The target was D-dopachrome decarboxylase from mites of the group Dermanyssoidea, a small enzyme related to the cytokine MIF; the sequence used may be one domain of it. The binder was a nanobody, a single antibody domain that reaches its target mainly through three loops, CDR1, CDR2 and CDR3. Structures and changes in binding alike were computed, and nothing here was measured.

Target sequence: MPLCVLRTNLRHSAFGEDFHRLFSKCVADALNKPHEKVTVVLENEANMSRGGSKESTVWLTIESVGVFSAEKNKQISQTLRAHLRNLILVPENRVVITLRDLPKDELV

The site combined two stretches of helix with the loops beside them. Leu10, Ala14, Leu22, Cys26, Leu87 and Leu89 gave it apolar surface. Around them lay charged groups: Glu17 and Asp18 were acidic, while Arg11, Arg21 and Arg85 were basic. Exposed backbone near Asn9, Ser13, Ser56 and Leu87 offered further hydrogen-bonding groups.

Starting nanobody: QVQLVESGGGLVRTGGSLRLSCAASGSTDALNKLKWYRQAPGLQREWIATIYKNYPNSYASSVEGRFTGSRENEETVYLYLNNLEPEDTAVYYCEVVDALRNDEYWGQGTQVTVSS

This is the structural model for those sequences.
């Protein structure tokens, strides 16, 4: 069950009415997980910066059971950055992704 | 700084068609994702379509199958309105966000009126 938190200083209007549906599908496909098992929390309009800049930034955290490894993480992050560039136009170098593998016993 | 101008609205009979355009000046990257909204008298503004450069377009269920968006070039996006109904009568707006600077831009709107 992928648990996603997307934190960003982007305004609400940068996200389309279709964002939750489209992004959840992107995550499900990238992790090879059922779409209905993906949870997405969008925390937009945050007071945040990166590299001393308040230009648009995204911090995406994904927690999931049994899908992360050093090799897979590179592919997952590249895929998700490309999707975010297309869905909300955020430059790929302004996206930080943290992937956390969960023990099965910790997802209750 | 982005300026958006909608055009192509007008009066048309039920079942008719119109082509709206949204022309931009100032930034071509902002048009990589352009949203169409409409606002009928007395109602809240309604999202109707998102036109992506590098992703499939999305449509609200109320217009899917009748409205089609396309990109003419880096500065102009079209919305084709087909099989128009009186309920489609509204002012139509385009909107973009300059994602890097997090700035939102709207056009002033173009009126579509569909008569019986």
């Amino acid at each position: 069950m992928p648990l996603c938190v997307l934190r960003t200083n982007l305004r609400h209007s940068a996200f389309g009415e279709d964002f939750h549906r489209l992004f959840s599908k992107c995550v499900a496909d990238a992790l090879n997980k059922p779409h209905e098992k993906v949870t997405v929390v969008l925390e937009n309009e945050a007071n945040m910066s990166r590299g001393g800049s308040k230009e648009s930034t995204v911090w995406l955290t994904i927690e999931s059971v049994g899908v992360f490894s050093a090799e897979k993480n590179k592919q997952i992050s590249q895929t998700l950055r490309a999707h975010l560039r297309n869905l909300i136009l955020v430059p790929e170098n302004r996206v930080v992704i943290t992937l956390r593998d969960l023990p099965k016993d910790e997802l209750v | 700084q982005v300026q958006l101008v909608e055009s192509g609205g007008g009066l048309v009979r039920t079942g008719g068609s119109l082509r709206l355009s949204c022309a931009a000046s100032g930034s071509t990257d902002a048009l990589n994702k352009l949203k169409w909204y409409r606002q009928a008298p007395g109602l809240q503004r309604e999202w109707i379509a998102t036109i992506y450069k590098n992703y499939p377009n999305s449509y609200a269920s109320s217009v899917e199958g009748r409205f089609t968006g396309s990109r003419e070039n880096e500065e102009t996006v079209y919305l084709y309105l087909n099989n128009l109904e009186p309920e489609d009568t509204a002012v139509y707006y385009c909107e973009v966000v300059d994602a890097l600077r997090n700035d939102e831009y709207w056009g002033q709107g173009t009126q579509v009126t569909v008569s019986s």

Residues are numbered sequentially along each chain, not by an antibody scheme. In the starting model, CDR1 lay over Leu87 and Leu89 of the target, CDR2 over Asp18, Asn86 and Leu87, and CDR3 over Arg11, Ser13 and Ser56. Each design below was built on the current lead, meaning the best design up to that point.

The first design carried Tyr52Phe, in CDR2. Tyr52 hydrogen-bonded to the target's Asp18 and packed against its Leu87. The replacement is predicted to strengthen binding, and this design became the current lead. Phe52 packed against Leu22, Asn86 and Leu87, while the binder's Thr50 took up a hydrogen bond to Asp18. Losing the hydroxyl probably suited a side chain resting largely on apolar surface.

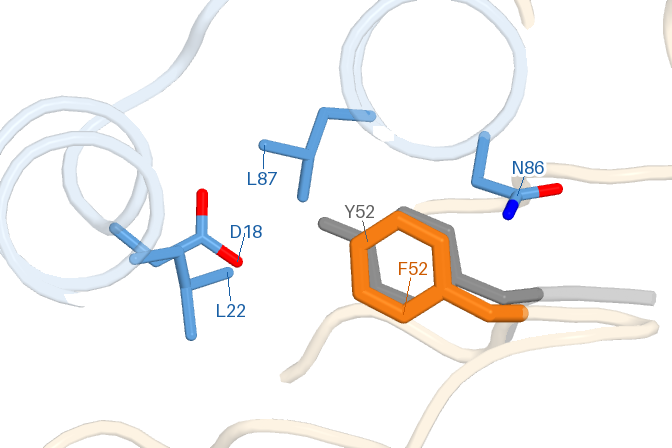
Tyr52Phe beside the target's Asp18, Leu22, Asn86 and Leu87, with the old side chain in gray, the new one in orange and target residues in blue. Here and below, any dashes link polar atoms that lie close in one sampled model; the text goes by what most predictions agree on, which may be fewer bonds.

Next came Lys33Phe in CDR1 together with Asn54Ser in CDR2. The Lys33 side chain hydrogen-bonded to the backbone of the target's Ala14 and Leu87 and lay along Leu87 and Leu89; Asn54 had only marginal contact with Asn86. Predicted binding was greatly reduced, and the lead stayed as it was. Phe33 packed against Ala14, Phe15 and Gly16 instead, and Ser54 remained marginal. A likely factor is that phenylalanine cannot supply the hydrogen bonds lysine made, though the two replacements were not tested apart.

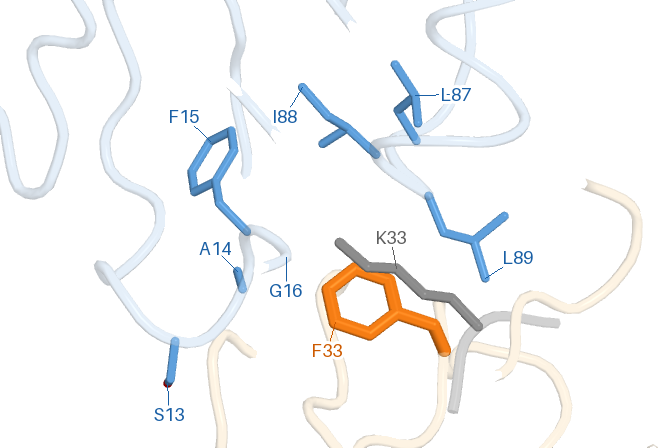
Lys33Phe near the target's Ala14, Phe15, Gly16, Leu87 and Leu89.

Another design paired Asn32Val in CDR1 with Leu100Met in CDR3. Both old residues sat at the edge of the interface, Asn32 by the target's Leu89 and Leu100 by Glu55, Ser56 and Pro91. The modelled interface deteriorated, so neither replacement was kept. Met100 did pack against Glu55 and Pro91, but Val32 still only grazed Leu89, and the binder's Asn102 lost its backbone hydrogen bond to Arg11. That loss may have outweighed the extra packing; which replacement was responsible remains open.

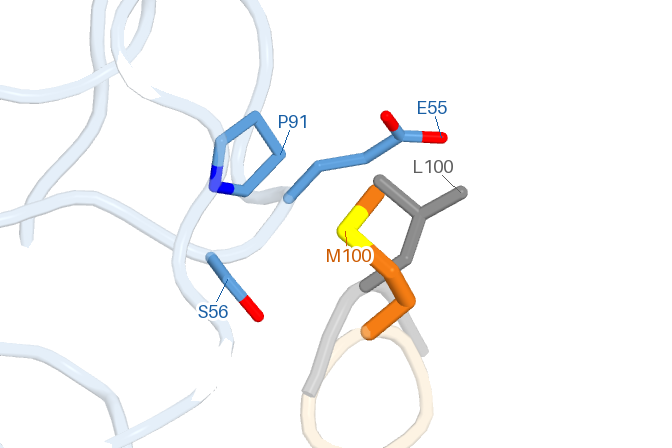
Leu100Met beside the target's Glu55, Ser56 and Pro91.

Ala30Tyr changed a small CDR1 residue that made only slight contact with the target's Leu89. It brought a predicted loss, and the current lead was retained. Tyr30 found no lasting contact of its own, while the binder's Lys33 no longer packed against Leu87, nor Glu104 against Arg11. The larger ring apparently added bulk without gaining a partner.

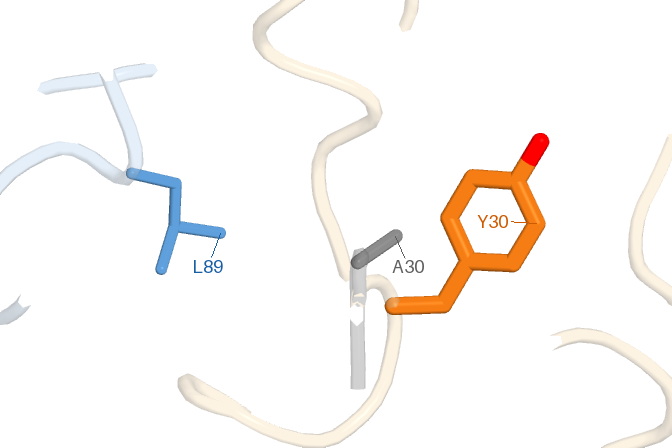
Ala30Tyr near the target's Leu89.

In CDR2, Tyr55Phe was then tried alone. Tyr55 hydrogen-bonded to the target's His83 and packed against His83, Asn86 and Leu87. Predicted binding was essentially unchanged, and the replacement was not carried forward. Phe55 gave up His83 and packed against Leu22, Cys26, Asn86 and Leu87. Added apolar contact may have offset the lost hydrogen bond.

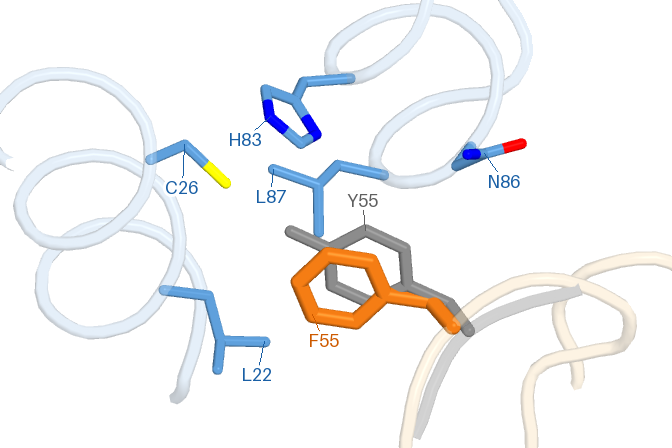
Tyr55Phe among the target's Leu22, Cys26, His83, Asn86 and Leu87.

The same Tyr55Phe was also combined with Phe52Ile. In the lead, Phe52 packed against the target's Leu22, Asn86 and Leu87, and Tyr55 held the contacts just described. This pair is predicted to weaken binding severely, and the lead was unchanged. Neither new side chain could be placed with confidence, so there are no contacts to interpret. Because Tyr55Phe alone had made little difference on the same lead, suspicion falls on Ile52, which lacks the flat aromatic ring of phenylalanine.

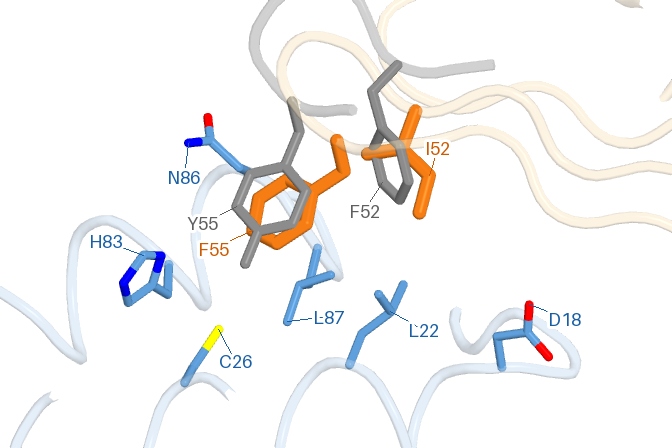
Phe52Ile and Tyr55Phe near the target's Asp18, Leu22, Asn86 and Leu87.

Asn54Leu and Ser58Asn, both in CDR2, made up the following design. Asn54 had only slight contact with the target's Asn86, whereas Ser58 hydrogen-bonded to Asp18 and packed against it. The outcome was a large predicted loss, and the lead was kept. Asn58 retained Asp18 and added a hydrogen bond to Arg21, and Leu54 touched Asn86 no better than before. Farther away, the binder's Glu104 lost its salt bridge with Arg11. The local contacts do not account for so large a drop, nor do they separate the two replacements.

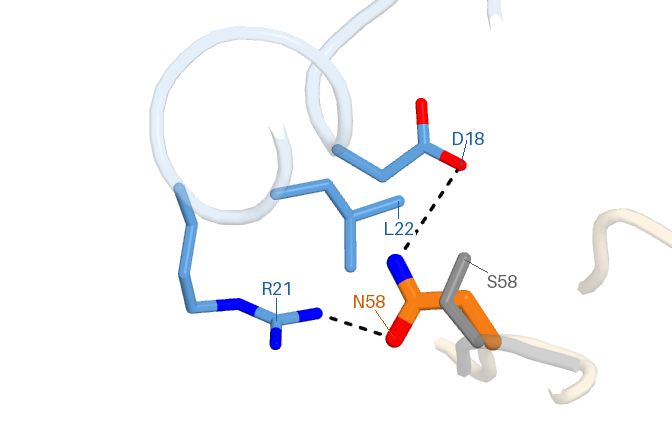
Ser58Asn beside the target's Asp18, Arg21 and Leu22.

Val97Phe enlarged a CDR3 side chain that packed against the target's Arg11, Ser13 and Ala14. Predicted binding was improved, and Phe97 entered the current lead. The new ring packed against Leu10, Ser13 and Ala14. Nearby, the binder's Asp103 formed a salt bridge with Arg11 as Glu104 lost its own. The wider aromatic surface probably covered this partly apolar patch better than valine.

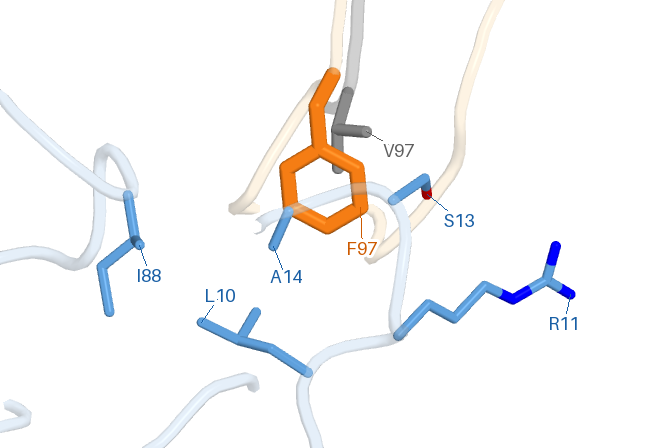
Val97Phe over the target's Leu10, Arg11, Ser13 and Ala14.

Two CDR3 replacements followed together, Phe97Leu and Asp103Glu. Phe97 packed as just described, and Asp103 held its salt bridge with the target's Arg11. The modelled interface deteriorated sharply, and the lead stood. Leu97 packed against Arg11 and Ala14 but no longer reached Leu10, and Glu103 made no steady contact. Lost aromatic surface and a lost charge pair are both plausible causes, and this design cannot divide the blame.

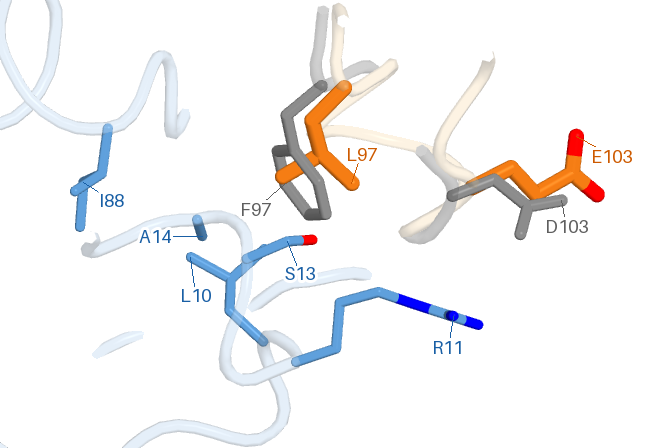
Phe97Leu and Asp103Glu near the target's Leu10, Arg11, Ser13 and Ala14.

Asn32Arg in CDR1 was joined with Tyr55Phe in CDR2. Asn32 only skirted the target's Leu89, while Tyr55 hydrogen-bonded to His83 and packed against His83, Asn86 and Leu87. The pair gave a predicted gain and became the current lead. Arg32 packed against Arg85 and Leu89 and hydrogen-bonded to Asn86, and Phe55 packed against Leu22, Cys26, Asn86 and Leu87. Arg32 lay close to the like charge of Arg85, but the binder's Asp29 now formed a salt bridge with Arg85, which may have eased the repulsion. Tyr55Phe alone had been neutral on an earlier lead, which hints that Arg32 contributed much of the gain without proving it.

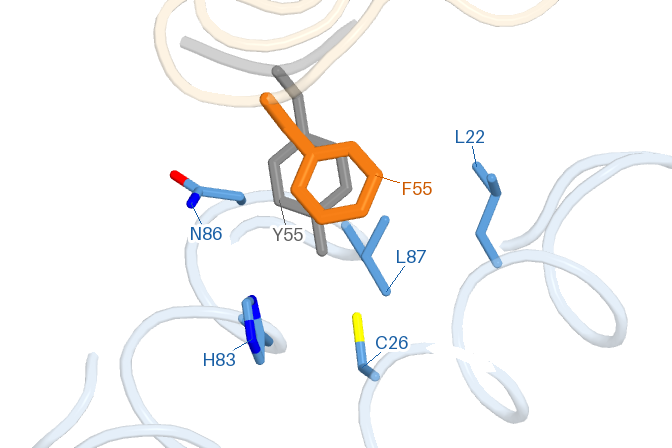
Tyr55Phe beside the target's Leu22, Cys26, His83, Asn86 and Leu87.

Ala99Ser and Asn102Asp altered CDR3 together. Ala99 made a backbone hydrogen bond to the target's Ser56 and packed against Leu89. The side chain of Asn102 hydrogen-bonded to the backbone of Asn9 and Arg11 and packed against Leu10 and Arg11. Binding was predicted to be weaker, and the lead remained in place. Ser99 kept the old contacts and added a hydrogen bond to the backbone of Leu89. Asp102 formed a salt bridge with Arg11 but lost the side-chain hydrogen bonds to the backbone and the packing on Leu10. The new charge pair may not have repaid those losses, although the two replacements were not separated.

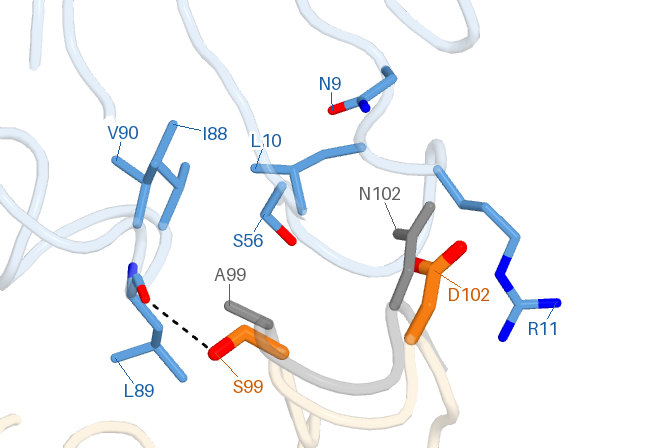
Ala99Ser and Asn102Asp near the target's Asn9, Leu10, Arg11, Ser56 and Leu89.

Phe52Tyr put the original CDR2 residue back into the newer lead, where Phe52 packed against the target's Leu22, Asn86 and Leu87. A predicted loss resulted, and Phe52 was kept. Tyr52 held the same packing and hydrogen-bonded to Asp18, but Thr50 lost its hydrogen bond to Asp18 and Ser58 lost one to Arg21. The added hydroxyl seems to have displaced polar contacts rather than added to them.

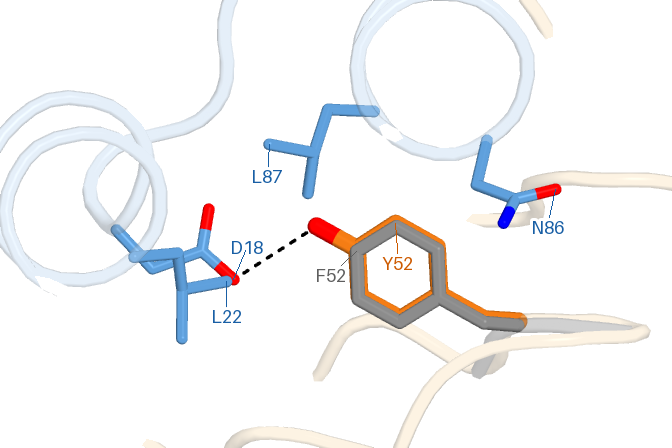
Phe52Tyr beside the target's Asp18, Leu22, Asn86 and Leu87.

Glu104Ser shortened a CDR3 side chain that hydrogen-bonded to the target's Ser13 and packed against it. Predicted binding was about the same, and the lead did not change. Ser104 kept the hydrogen bond without the packing, so a small polar group was apparently enough here.

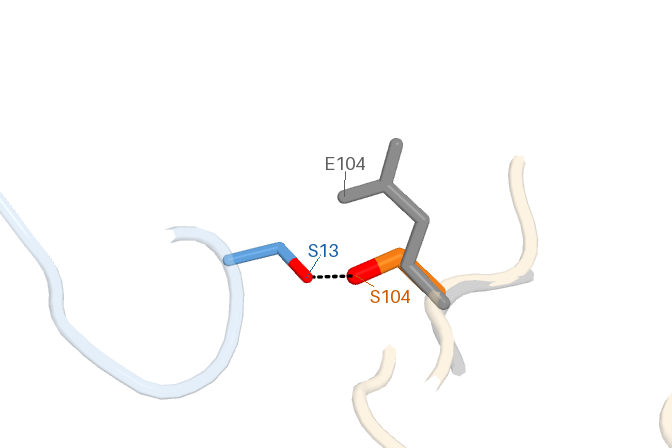
Glu104Ser next to the target's Ser13.

Ala99Gly was combined with Asp103Pro, also in CDR3. Ala99 made its backbone hydrogen bond to the target's Ser56 and packed against Leu89; Asp103 held a salt bridge with Arg11. This design was predicted to bind far more weakly and was set aside. Gly99 only brushed Leu10 and Leu89, Pro103 had no lasting contact, and CDR1 lost Asp29's salt bridge with Arg85. Proline cannot replace the negative charge facing Arg11, but the share owed to Gly99 is unknown.

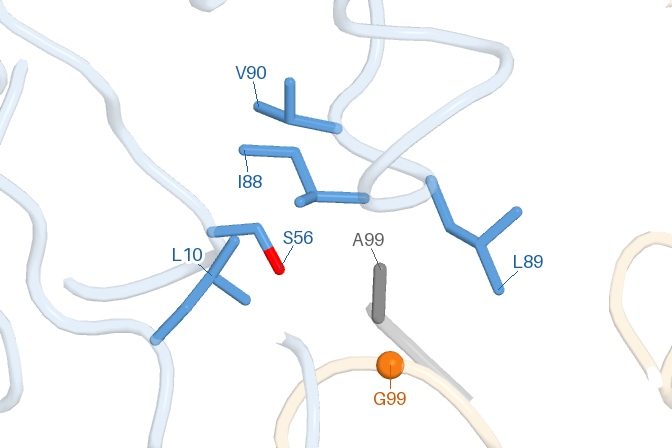
Ala99Gly near the target's Leu10, Ser56 and Leu89.

Lys35Thr removed a CDR1 lysine whose side chain hydrogen-bonded to the backbone of the target's Ser13. The model showed no meaningful change in binding, and Lys35 stayed in the lead. Thr35 made no steady contact, which suggests that the lysine's hydrogen bond had been worth little.

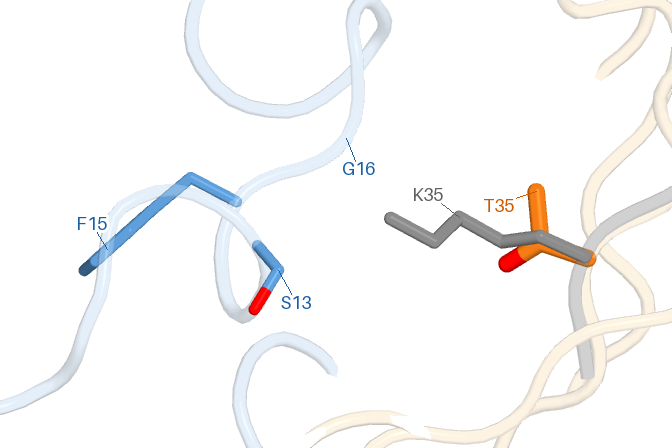
Lys35Thr near the target's Ser13, Phe15 and Gly16.

Ala99Val tested a slightly larger apolar residue in CDR3, where Ala99 made a backbone hydrogen bond to the target's Ser56 and packed against Leu89. Predicted binding was unchanged, and the lead kept alanine. Val99 preserved both contacts, though the binder's Lys33 no longer packed against Leu89. The site evidently had room for a modest increase in size.

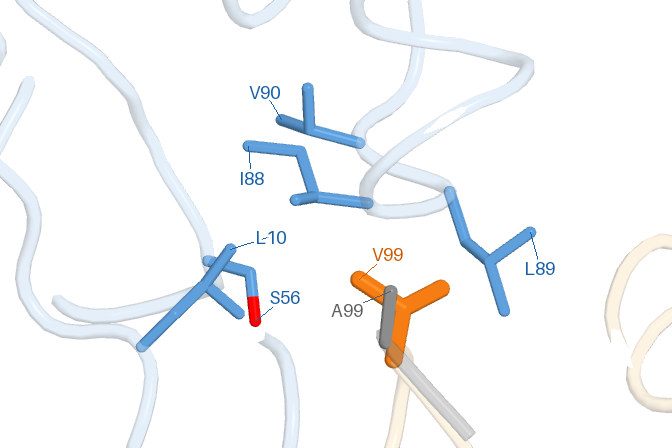
Ala99Val beside the target's Ser56 and Leu89.

Asp29Glu lengthened an acidic CDR1 side chain that formed a salt bridge with the target's Arg85. Predicted binding held level, and Asp29 was retained. Glu29 formed the same salt bridge, so negative charge seemed to matter more than exact length.

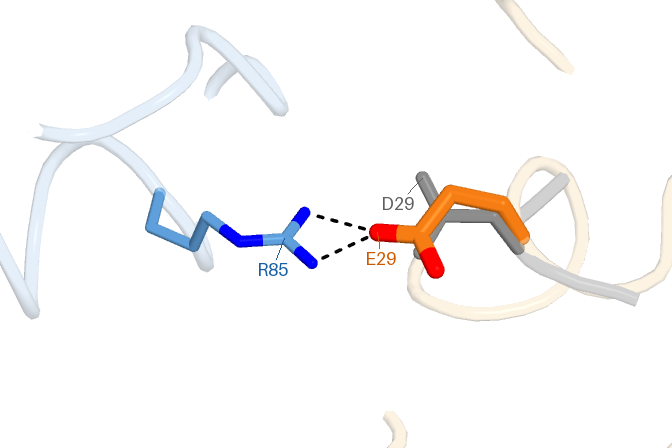
Asp29Glu facing the target's Arg85.

The overall best was the lead established by Asn32Arg with Tyr55Phe, which also carried Tyr52Phe and Val97Phe. Its predicted binding was far better than that of the starting nanobody, and its interface was modelled with confidence.

Final nanobody: QVQLVESGGGLVRTGGSLRLSCAASGSTDALRKLKWYRQAPGLQREWIATIFKNFPNSYASSVEGRFTGSRENEETVYLYLNNLEPEDTAVYYCEVFDALRNDEYWGQGTQVTVSS

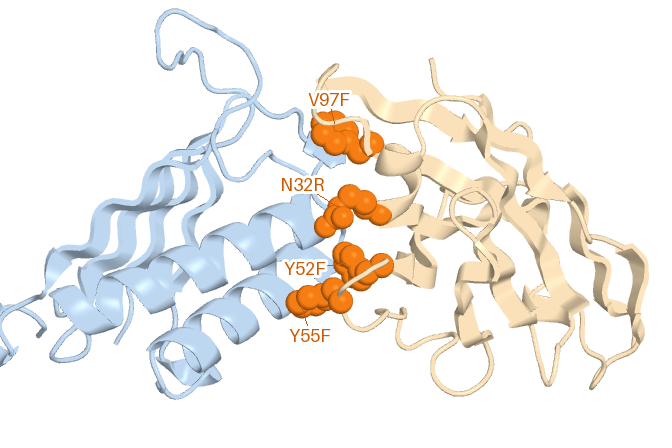
The whole final complex, with the target in pale blue, the binder in pale orange and the side chains that differ from the start as orange spheres.

For this target, the predictions favored aromatic side chains at two binder positions above all. Phe52 was preferred to tyrosine on two different leads, resting on Leu22, Asn86 and Leu87, and isoleucine there looked poor. Phe97 was preferred to valine over Leu10, Ser13 and Ala14; leucine fared badly, but only alongside Asp103Glu. At position 55, phenylalanine and tyrosine appeared nearly interchangeable.

Charge mattered around the rim. An acid at position 29, either aspartate or glutamate, could pair with the target's Arg85. Arginine at 32 appeared in the best design, reaching Asn86 and Leu89, though its benefit was never isolated from Phe55. Asp103 facing Arg11 was worth keeping, since both designs that replaced it were much worse, each with a second change. Lys33 and Asn102, whose side chains hydrogen-bonded to the target's backbone, also merited caution for the same reason: the replacements tried there came in losing pairs.

Other positions were more forgiving. Position 99 accepted alanine or valine, while serine and glycine appeared only in weaker double replacements. Threonine at 35 and serine at 104 cost little. The predictions advised against a bulky ring at position 30, where tyrosine found no partner, and against assuming that one more hydrogen bond or salt bridge would improve binding if it disturbed contacts already in place.